# Interface mutations in an antibody Fv designed against a BTB domain-containing protein

Target, a BTB domain-containing protein from Acanthomorphata (possibly a single domain): MDMAHVASHGKLLLQRLHEQREMDFLCDITIMVRDVEFRAHRNILAAFSKYFSSQAEKGQEITTLDPEKVSRYALEKLLEFIYTGQMNLSRYVCEALMTVQTS

Starting Fv: VH: EVQLVQSGAEVKKPGSSVKVSCKASGGNFRLFSISWVRQAPGQGLEWMGVIFKTRKTTNYAQKFQGRVTITADESTSTAYMELSSLRSEDTAVYYCARRPLESEGYDSWGQGTLVTVSS VL: NFMLTQPHSVSESPGKTVTISCTRSSGSIGSTLVQWYQQRPGSAPTTVIYENDKRPSGVPDRFSGSIDSSSNSASLTISGLKTEDEADYYCQSLDDSTTERVFGGGTKLTVL

This is the structural model for those sequences.
Amino acid sequence: MDMAHVASHGKLLLQRLHEQREMDFLCDITIMVRDVEFRAHRNILAAFSKYFSSQAEKGQEITTLDPEKVSRYALEKLLEFIYTGQMNLSRYVCEALMTVQTS
Amino acid sequence: EVQLVQSGAEVKKPGSSVKVSCKASGGNFRLFSISWVRQAPGQGLEWMGVIFKTRKTTNYAQKFQGRVTITADESTSTAYMELSSLRSEDTAVYYCARRPLESEGYDSWGQGTLVTVSS
Amino acid sequence: NFMLTQPHSVSESPGKTVTISCTRSSGSIGSTLVQWYQQRPGSAPTTVIYENDKRPSGVPDRFSGSIDSSSNSASLTISGLKTEDEADYYCQSLDDSTTERVFGGGTKLTVL
Repeated sequence: MDMAHVASHGKLLLQRLHEQREMDFLCDITIMVRDVEFRAHRNILAAFSKYFSSQAEKGQEITTLDPEKVSRYALEKLLEFIYTGQMNLSRYVCEALMTVQTS
Repeated sequence: EVQLVQSGAEVKKPGSSVKVSCKASGGNFRLFSISWVRQAPGQGLEWMGVIFKTRKTTNYAQKFQGRVTITADESTSTAYMELSSLRSEDTAVYYCARRPLESEGYDSWGQGTLVTVSS
Repeated sequence: NFMLTQPHSVSESPGKTVTISCTRSSGSIGSTLVQWYQQRPGSAPTTVIYENDKRPSGVPDRFSGSIDSSSNSASLTISGLKTEDEADYYCQSLDDSTTERVFGGGTKLTVL
């Protein structure tokens, strides 16, 4: 029996939710940049960001981001961070975080 | 392997309508958008429109607005394109193409459906 | 609301390198991503480059794509030309204002 720590429970849970996102399983929101779509879970995004909490309160099933503020690449990395806690600290991720938090 | 199989060639009279089907096999139908692109004889590719099944919405090229209708049936993994008020210049090969939702590129094309509009 | 202009035809010998240009008439080529499609006569198009410079699985690495902001153009480069590369090639990008996809007029590549 490995010394699996209770603190690692959240990481495992997020990995499973990440897998669900990739399969479009139980996803209930679409994030758009231009005509590219990213499927996700509202409750996960809302737990991360007040911006997505506000969208969920309004019943928004589709959220369109300004491509001048958030590139498709930055959004991919932001979602990867939200769902895994893994982040390559790049300008793209920082830029996306700032845009989503201030919108 | 993903395949898009289209319905067979059609000959139509001016003023009528045509409905072309595009059945997707393989993969998860929900993870792709379906677009329609046509090509008149000896001409280039012309984008007609797209259906986003996840958003249950469509976007049509301005040239075809009011004449084209794109639909999808998730239970049969089939998309449809209907073009009404046909004219001789609508004679073309009509392609469906699918694109992963998170990508800009089409990763599969149907074999094409020739629609001929003549009296 | 913009056009993508390609040369009508290009030709080159087997083993050589060819570059096919795709020039955007208004707005920046870099504002959206560019795709390239290959089409042989009587066949459906296939994608050889997407999102400026990415190759789908199965496309040989002698196909490459690039963007040149100064000439407002995209380019498809095919090195080590083979007779099987003889086809029509189309560039395509997105019109951000209408979310329509715009195709270039196409280029016939002849391999002599």

The site centered on target strand residues Thr30, Met32, Val36 to Arg39 and Ile62, together with loop residues Asp24, Arg34 and Asp35. Helices contributed Arg21 to Met23, Arg72 and Glu76. Binder residues are marked HC (heavy chain) or LC (light chain), and numbered residues without a prefix belong to the target. Numbering is sequential along each chain. All structures and binding effects, however plausible, were predicted rather than measured.

Each variant was built on and compared with the baseline, the best design up to that point.

## 1. HC N28W and LC T32D

Our calculations indicated that HC N28W with LC T32D disfavored complex formation. In the baseline, HC Asn28 in CDR-H1 grazed Met23, and LC Thr32 in CDR-L1 rested against Arg34. The variant could not be placed reliably on the target, so its contacts were unknown and neither mutation could be singled out.

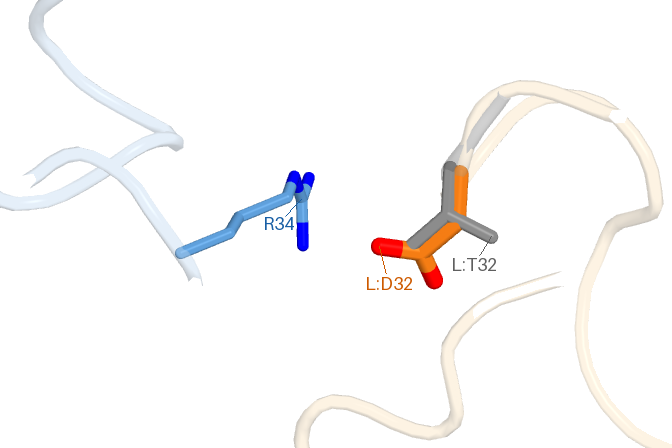
LC T32D near Arg34, overlaid on the baseline pose, with the old side chain in gray, the new one in orange and target residues in blue. Each close-up shows one of several predicted models, with close polar atoms joined by dashes; the discussion ignores those that don't recur across predictions.

## 2. HC N28H and HC L101T

With HC N28H and HC L101T included, the binder was predicted to track the baseline closely. HC His28 made no persistent contact. In CDR-H3, HC Thr101 kept the main-chain hydrogen bond to Glu37 but lost the leucine's packing there, while HC Phe52 gained contact with Asp35. A smaller, uncharged side chain thus appeared tolerable at HC 101. Neither mutation was retained.

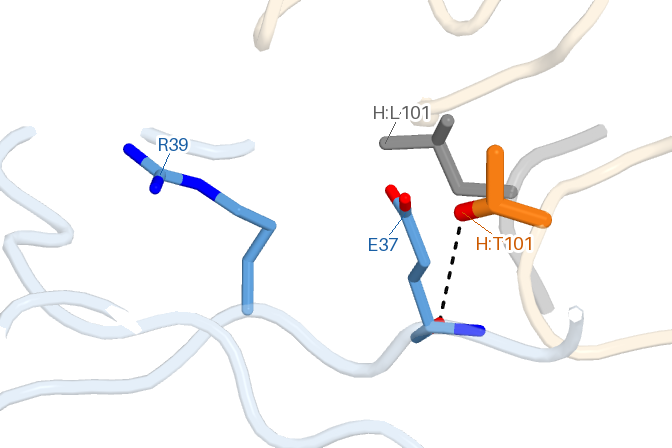
HC L101T with target Glu37 and Arg39.

## 3. LC D96T

Versus the baseline, the LC D96T variant was predicted to be the weaker binder. LC Asp96 in CDR-L3 had formed a salt bridge with Arg34. No dependable model of the new complex emerged, but removing a negative charge beside this arginine was a plausible cause.

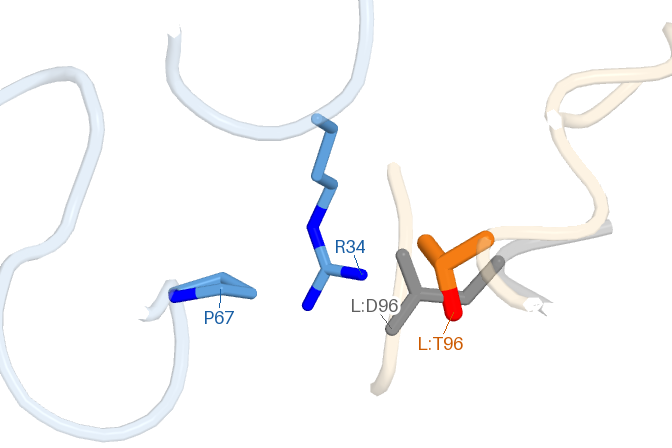
LC D96T overlaid on the baseline pose, with target Arg34 and Pro67.

## 4. LC L33E

With LC L33E, computed binding came out stronger than for the baseline. LC Leu33 in CDR-L1 had only brushed Arg72, whereas the glutamate formed a salt bridge with it. Among other shifts, HC Glu104 settled against Arg72 and HC Phe52 against Asp35, although LC Glu51 now lay near the like-charged Glu76. Giving the arginine another acidic partner probably explained the gain. The mutation was carried forward.

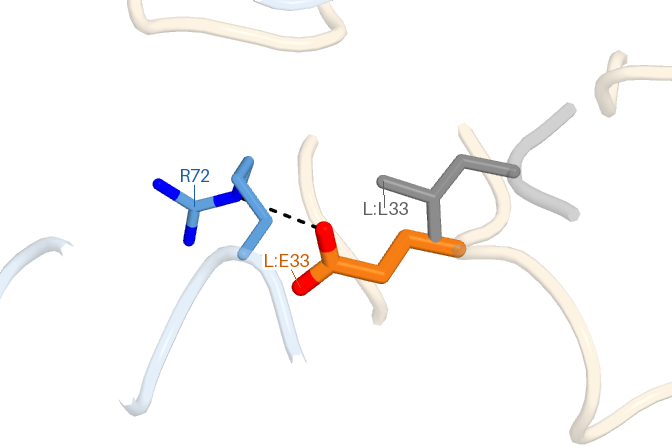
LC L33E with target Arg72.

## 5. HC T54I

Our calculations indicated that HC T54I favored complex formation. HC Thr54 in CDR-H2 had hydrogen-bonded to Glu37; the isoleucine lay against Arg39 instead. HC Phe52 gained contact with Glu37, the main-chain bond to Glu37 passed from HC Leu101 to HC Glu102, and HC Arg99 lost its bond to the Asp35 backbone. Arginine offers a nonpolar stem as well as a charge, and the added packing may have outweighed the lost hydrogen bonds. HC T54I joined the baseline.

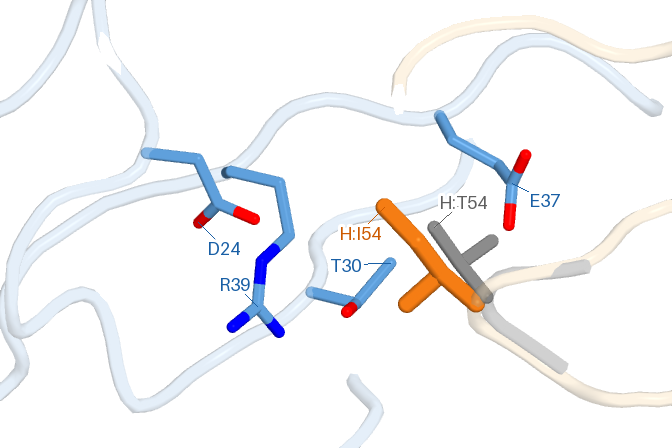
HC T54I with target Asp24, Thr30, Glu37 and Arg39.

## 6. HC F52I and HC R99Y

Carrying HC F52I and HC R99Y, the binder was predicted to underperform the baseline by a wide margin. HC Phe52 in CDR-H2 had covered Asp35 and Glu37, and HC Arg99 in CDR-H3 had formed a salt bridge with Asp35. The variant had no reliable binding geometry. Loss of the charge pair, the aromatic packing or both could have been responsible.

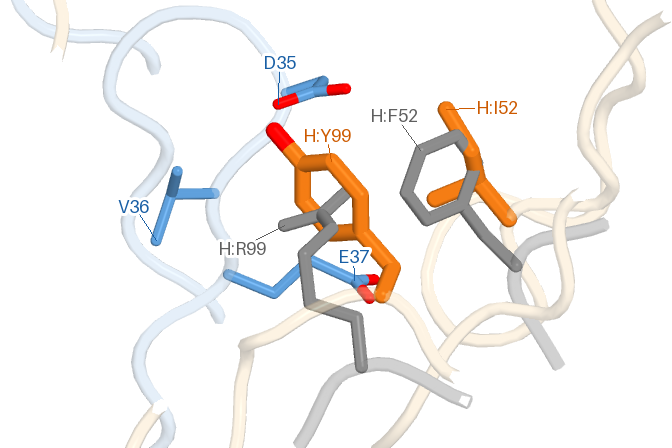
HC R99Y and HC F52I overlaid on the baseline pose, with target Asp35, Val36 and Glu37.

## 7. HC R55L and LC K54L

The variant with HC R55L and LC K54L was modelled as a weaker binder than the baseline. HC Arg55 in CDR-H2 had lain across Met32, Glu37 and Ile62, forming a salt bridge with Glu37. Leucine kept the packing and added Thr30 but lacked the charge. In CDR-L2, LC Lys54 had paired with Glu76 while sitting near the like-charged Arg72; its replacement made no lasting contact. Two salt bridges disappeared together, and their contributions could not be separated.

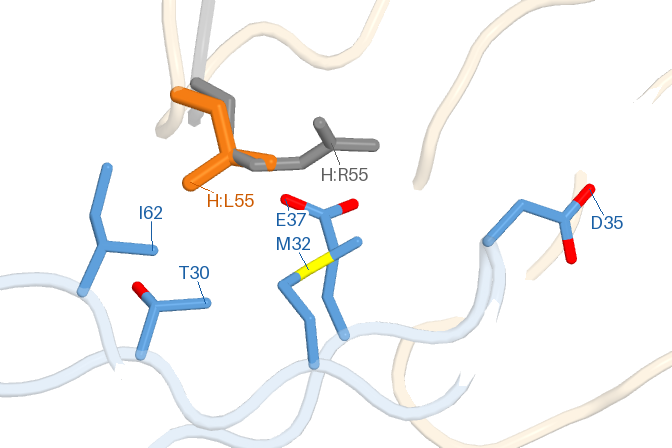
HC R55L with target Thr30, Met32, Asp35, Glu37 and Ile62.

## 8. LC S31D and LC E33Y

With LC S31D and LC E33Y, predicted binding came out far weaker than for the baseline. LC Asp31 in CDR-L1 preserved the serine's backbone hydrogen bond to Arg34. LC Tyr33, however, only skimmed Arg72 and Tyr73, where the glutamate had both packed and paired with Arg72. That lost interaction was the likelier cause, although neither mutation was examined alone.

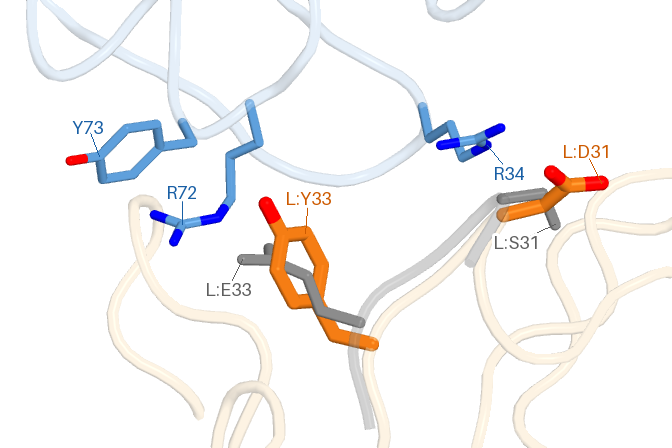
LC E33Y and LC S31D with target Arg34, Arg72 and Tyr73.

## 9. HC R55I

Our calculations indicated that HC R55I was neutral toward complex formation. Isoleucine gave up the arginine's contacts with Glu37, including the salt bridge, but stayed against Met32 and Ile62 and reached Thr30. HC Arg99 also regained its hydrogen bond to the Asp35 backbone. These gains apparently balanced the lost charge pair, and the baseline was unchanged.

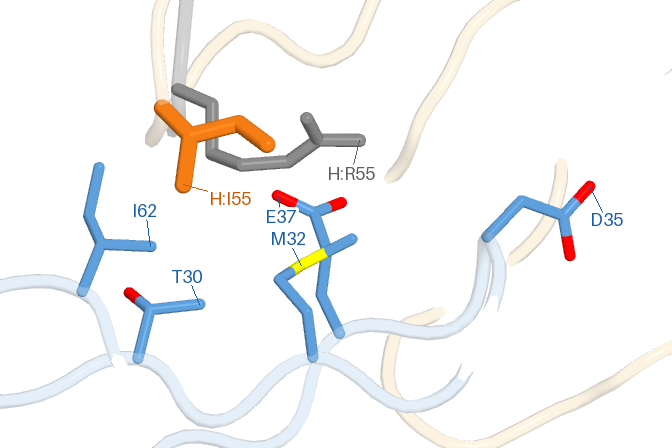
HC R55I with target Thr30, Met32, Asp35, Glu37 and Ile62.

## 10. HC E104T

With HC E104T included, the binder was expected to match the baseline closely. HC Glu104 in CDR-H3 had pressed against Val36 and Arg72 while lying near the like-charged Asp35. Threonine touched Val36 and Arg72 only lightly, and HC Phe52 lost contact with Asp35. Relief of repulsion may have offset the reduced packing. The mutation was not kept.

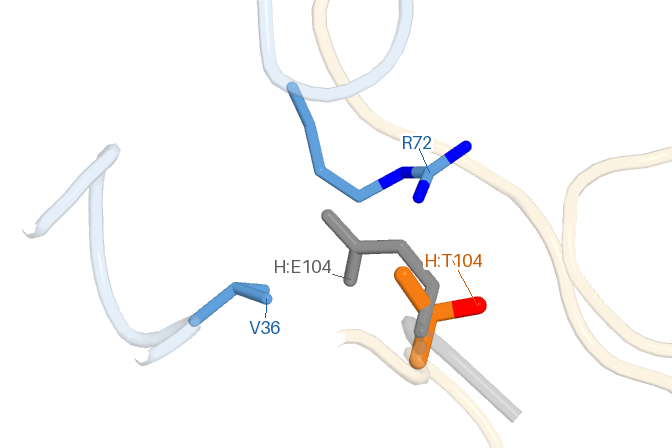
HC E104T with target Val36 and Arg72.

## 11. HC L31V and LC E33D

Versus the baseline, the variant with HC L31V and LC E33D was predicted to bind more weakly. Both side chains became shorter but kept their partners: HC Val31 in CDR-H1 still met Asp24, and LC Asp33 still formed a salt bridge with Arg72. However, neither LC Asp33 nor HC Glu104 packed against Arg72, and LC Lys54 lost its pairing with Glu76. Reduced reach may have loosened the interface, though either mutation could have contributed.

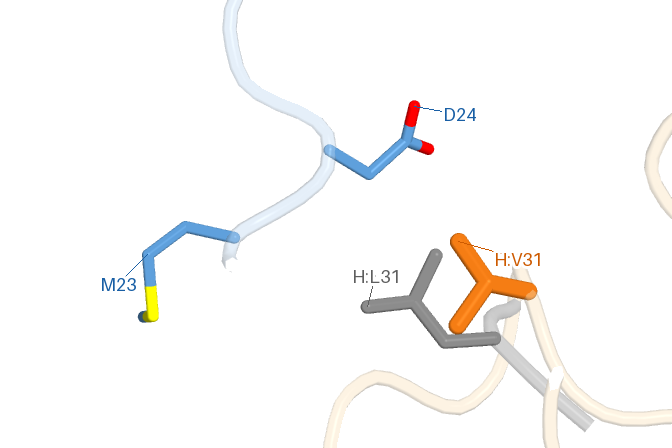
HC L31V with target Met23 and Asp24.

## 12. HC L101E

With HC L101E, computed binding came out much weaker than for the baseline. The leucine had rested on Glu37, whereas the glutamate found no stable partner. HC Glu102 also lost its main-chain bond to Glu37, and HC Glu104 drew away from Asp35 and Val36. Because threonine had been tolerated here in variant 2, repulsion from Glu37 seemed a better explanation than lost packing alone.

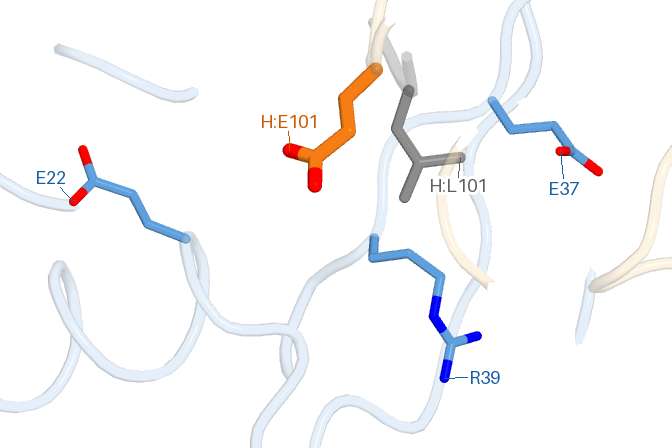
HC L101E with target Glu22, Glu37 and Arg39.

## 13. HC R55I and LC T99L

Our calculations indicated that HC R55I with LC T99L favored complex formation. HC Ile55 again traded Glu37 for Thr30 while keeping Met32 and Ile62. In CDR-L3, LC Thr99 had contacted Asp35, and the leucine lay against Arg34 instead. HC Arg99 recovered its bond to the Asp35 backbone, while contacts with Val36 and Glu76 were lost. Since HC R55I alone had been neutral, the gain probably came from LC Leu99, alone or in concert with the isoleucine. Both mutations were carried forward.

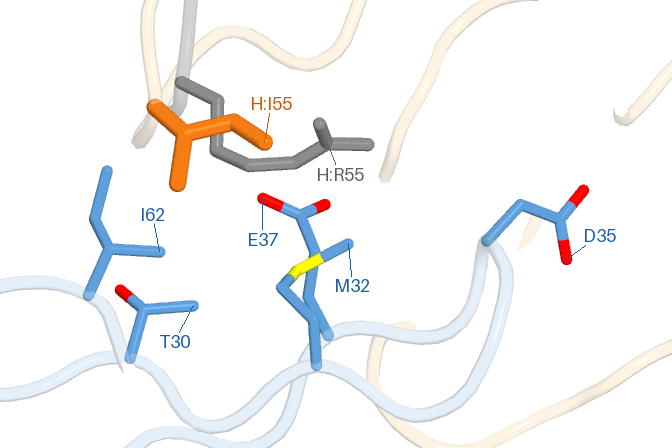
HC R55I with target Thr30, Met32, Asp35, Glu37 and Ile62.

## 14. LC D96E

Carrying LC D96E, the binder was predicted to stay level with the baseline. The glutamate remained against Arg34 but did not reproduce the aspartate's salt bridge. Taken with variant 3, this suggested that a nearby negative charge mattered more than exact pairing geometry. LC Asp96 was retained.

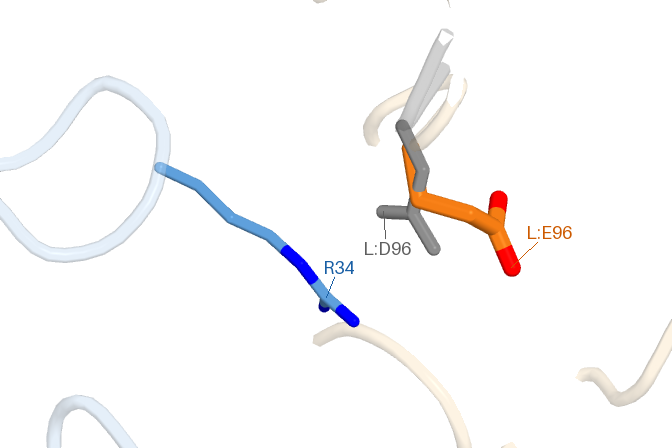
LC D96E with target Arg34.

## 15. HC R99M and LC E51D

Versus the baseline, the variant with HC R99M and LC E51D was modelled as a far weaker binder. HC Met99 touched Asp35 but supplied neither the arginine's salt bridge nor its hydrogen bond. In CDR-L2, LC Asp51 kept the salt bridge to Arg72 without the glutamate's packing, and Arg72 exchanged LC Glu33 for HC Glu104 as a partner. Lost charge pairing at Asp35 was a plausible cause, but so was the rearrangement around Arg72.

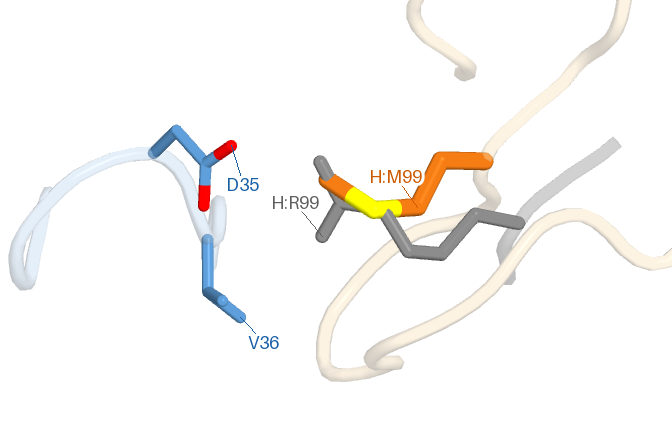
HC R99M with target Asp35 and Val36.

## 16. HC E104K and LC E33Y

With HC E104K and LC E33Y, predicted binding fell far below that of the baseline. LC Tyr33 again replaced the salt bridge to Arg72 with glancing contacts to Arg72 and Tyr73. HC Lys104 kept the glutamate's contact with Arg72 and added Val36, while LC Glu51 lost its packing on Arg72. Together, the mutations removed two acids and added a base beside this arginine, which probably spoiled the charge match.

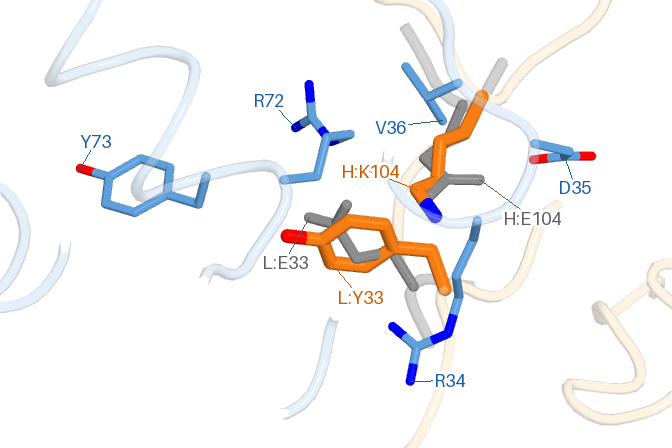
HC E104K and LC E33Y with target Arg34, Asp35, Val36, Arg72 and Tyr73.

## 17. HC F52H and HC R99H

Our calculations indicated that HC F52H with HC R99H disfavored complex formation. HC His52 preserved the ring contacts with Asp35 and Glu37. HC His99 lay against Asp35 and Val36 without the arginine's salt bridge or hydrogen bond, while HC Ser33 gained a hydrogen bond to Glu37. Histidine, shorter and mostly uncharged, was probably a poor substitute for arginine, although its effect was not isolated.

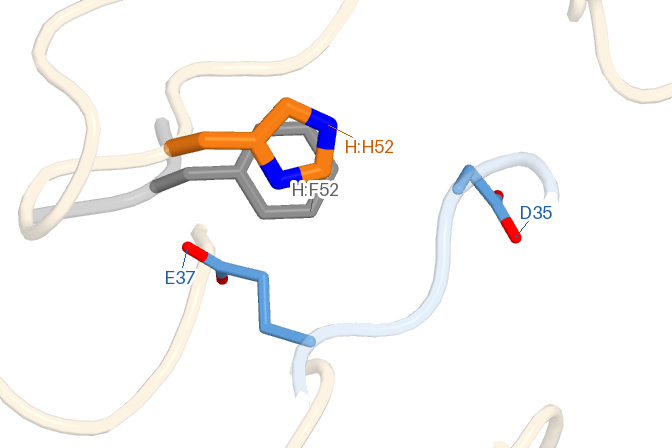
HC F52H with target Asp35 and Glu37.

## 18. HC I55F

With HC I55F included, the binder was expected to underperform the baseline severely. HC Ile55 had fitted against Thr30, Met32 and Ile62, but the phenylalanine variant could not be positioned with confidence. The rigid ring may have been too bulky for this patch, although no contacts were available to confirm it.

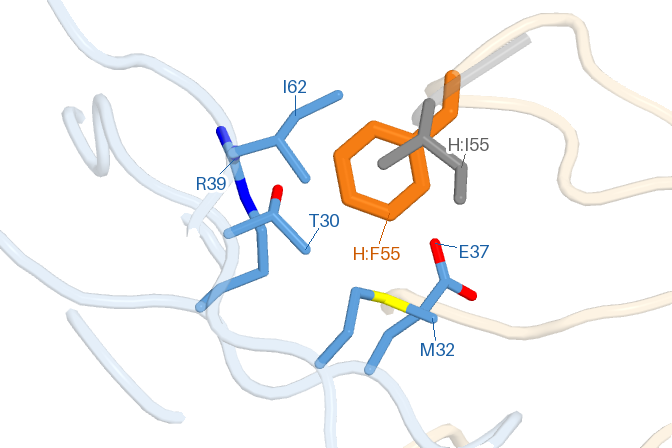
HC I55F overlaid on the baseline pose, with target Thr30, Met32, Glu37, Arg39 and Ile62.

## Final design and target preferences

The best design was variant 13, which carried HC T54I, HC R55I, LC L33E and LC T99L. It was predicted to bind far better than the starting Fv, and its interface was modelled with moderate confidence.

Final Fv: VH: EVQLVQSGAEVKKPGSSVKVSCKASGGNFRLFSISWVRQAPGQGLEWMGVIFKIIKTTNYAQKFQGRVTITADESTSTAYMELSSLRSEDTAVYYCARRPLESEGYDSWGQGTLVTVSS VL: NFMLTQPHSVSESPGKTVTISCTRSSGSIGSTEVQWYQQRPGSAPTTVIYENDKRPSGVPDRFSGSIDSSSNSASLTISGLKTEDEADYYCQSLDDSTLERVFGGGTKLTVL

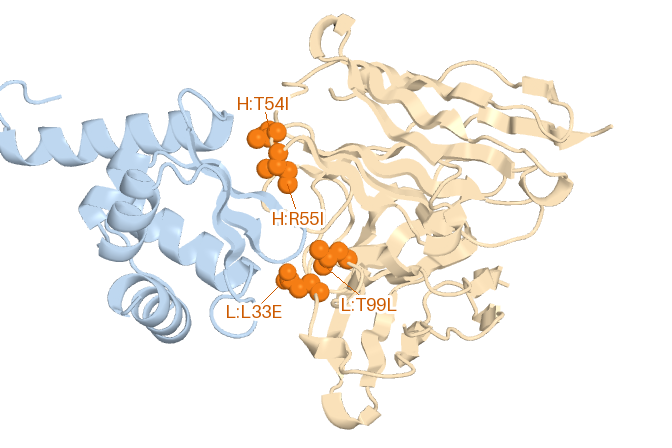
The final complex, with the target in pale blue, the binder in pale orange and side chains that differ from the start as orange spheres.

The predictions favored complementary charges at three target residues. Arg72 was best served by glutamate at LC 33, alongside LC Glu51, and Arg34 accepted either acid at LC 96. Asp35 paired with HC Arg99 and LC Arg101. Every variant lacking HC Arg99 fared worse, though each carried a second mutation. Salt bridges from HC Arg30 to Asp24 and from HC Glu102 to Arg21 also supported the modelled interface, but those positions were never varied.

Around these charges, the predictions favored nonpolar packing: isoleucine at HC 54 against Arg39 and, probably, leucine at LC 99 against Arg34. HC Phe52 remained over Asp35 and Glu37. HC 55 accepted isoleucine or arginine against Met32 and Ile62, and threonine was tolerated at HC 101 and HC 104.

The predictions argued most clearly against glutamate at HC 101, phenylalanine at HC 55 and loss of the acid at LC 96. On the less direct evidence of paired mutations, they also disfavored tyrosine or the shorter aspartate at LC 33.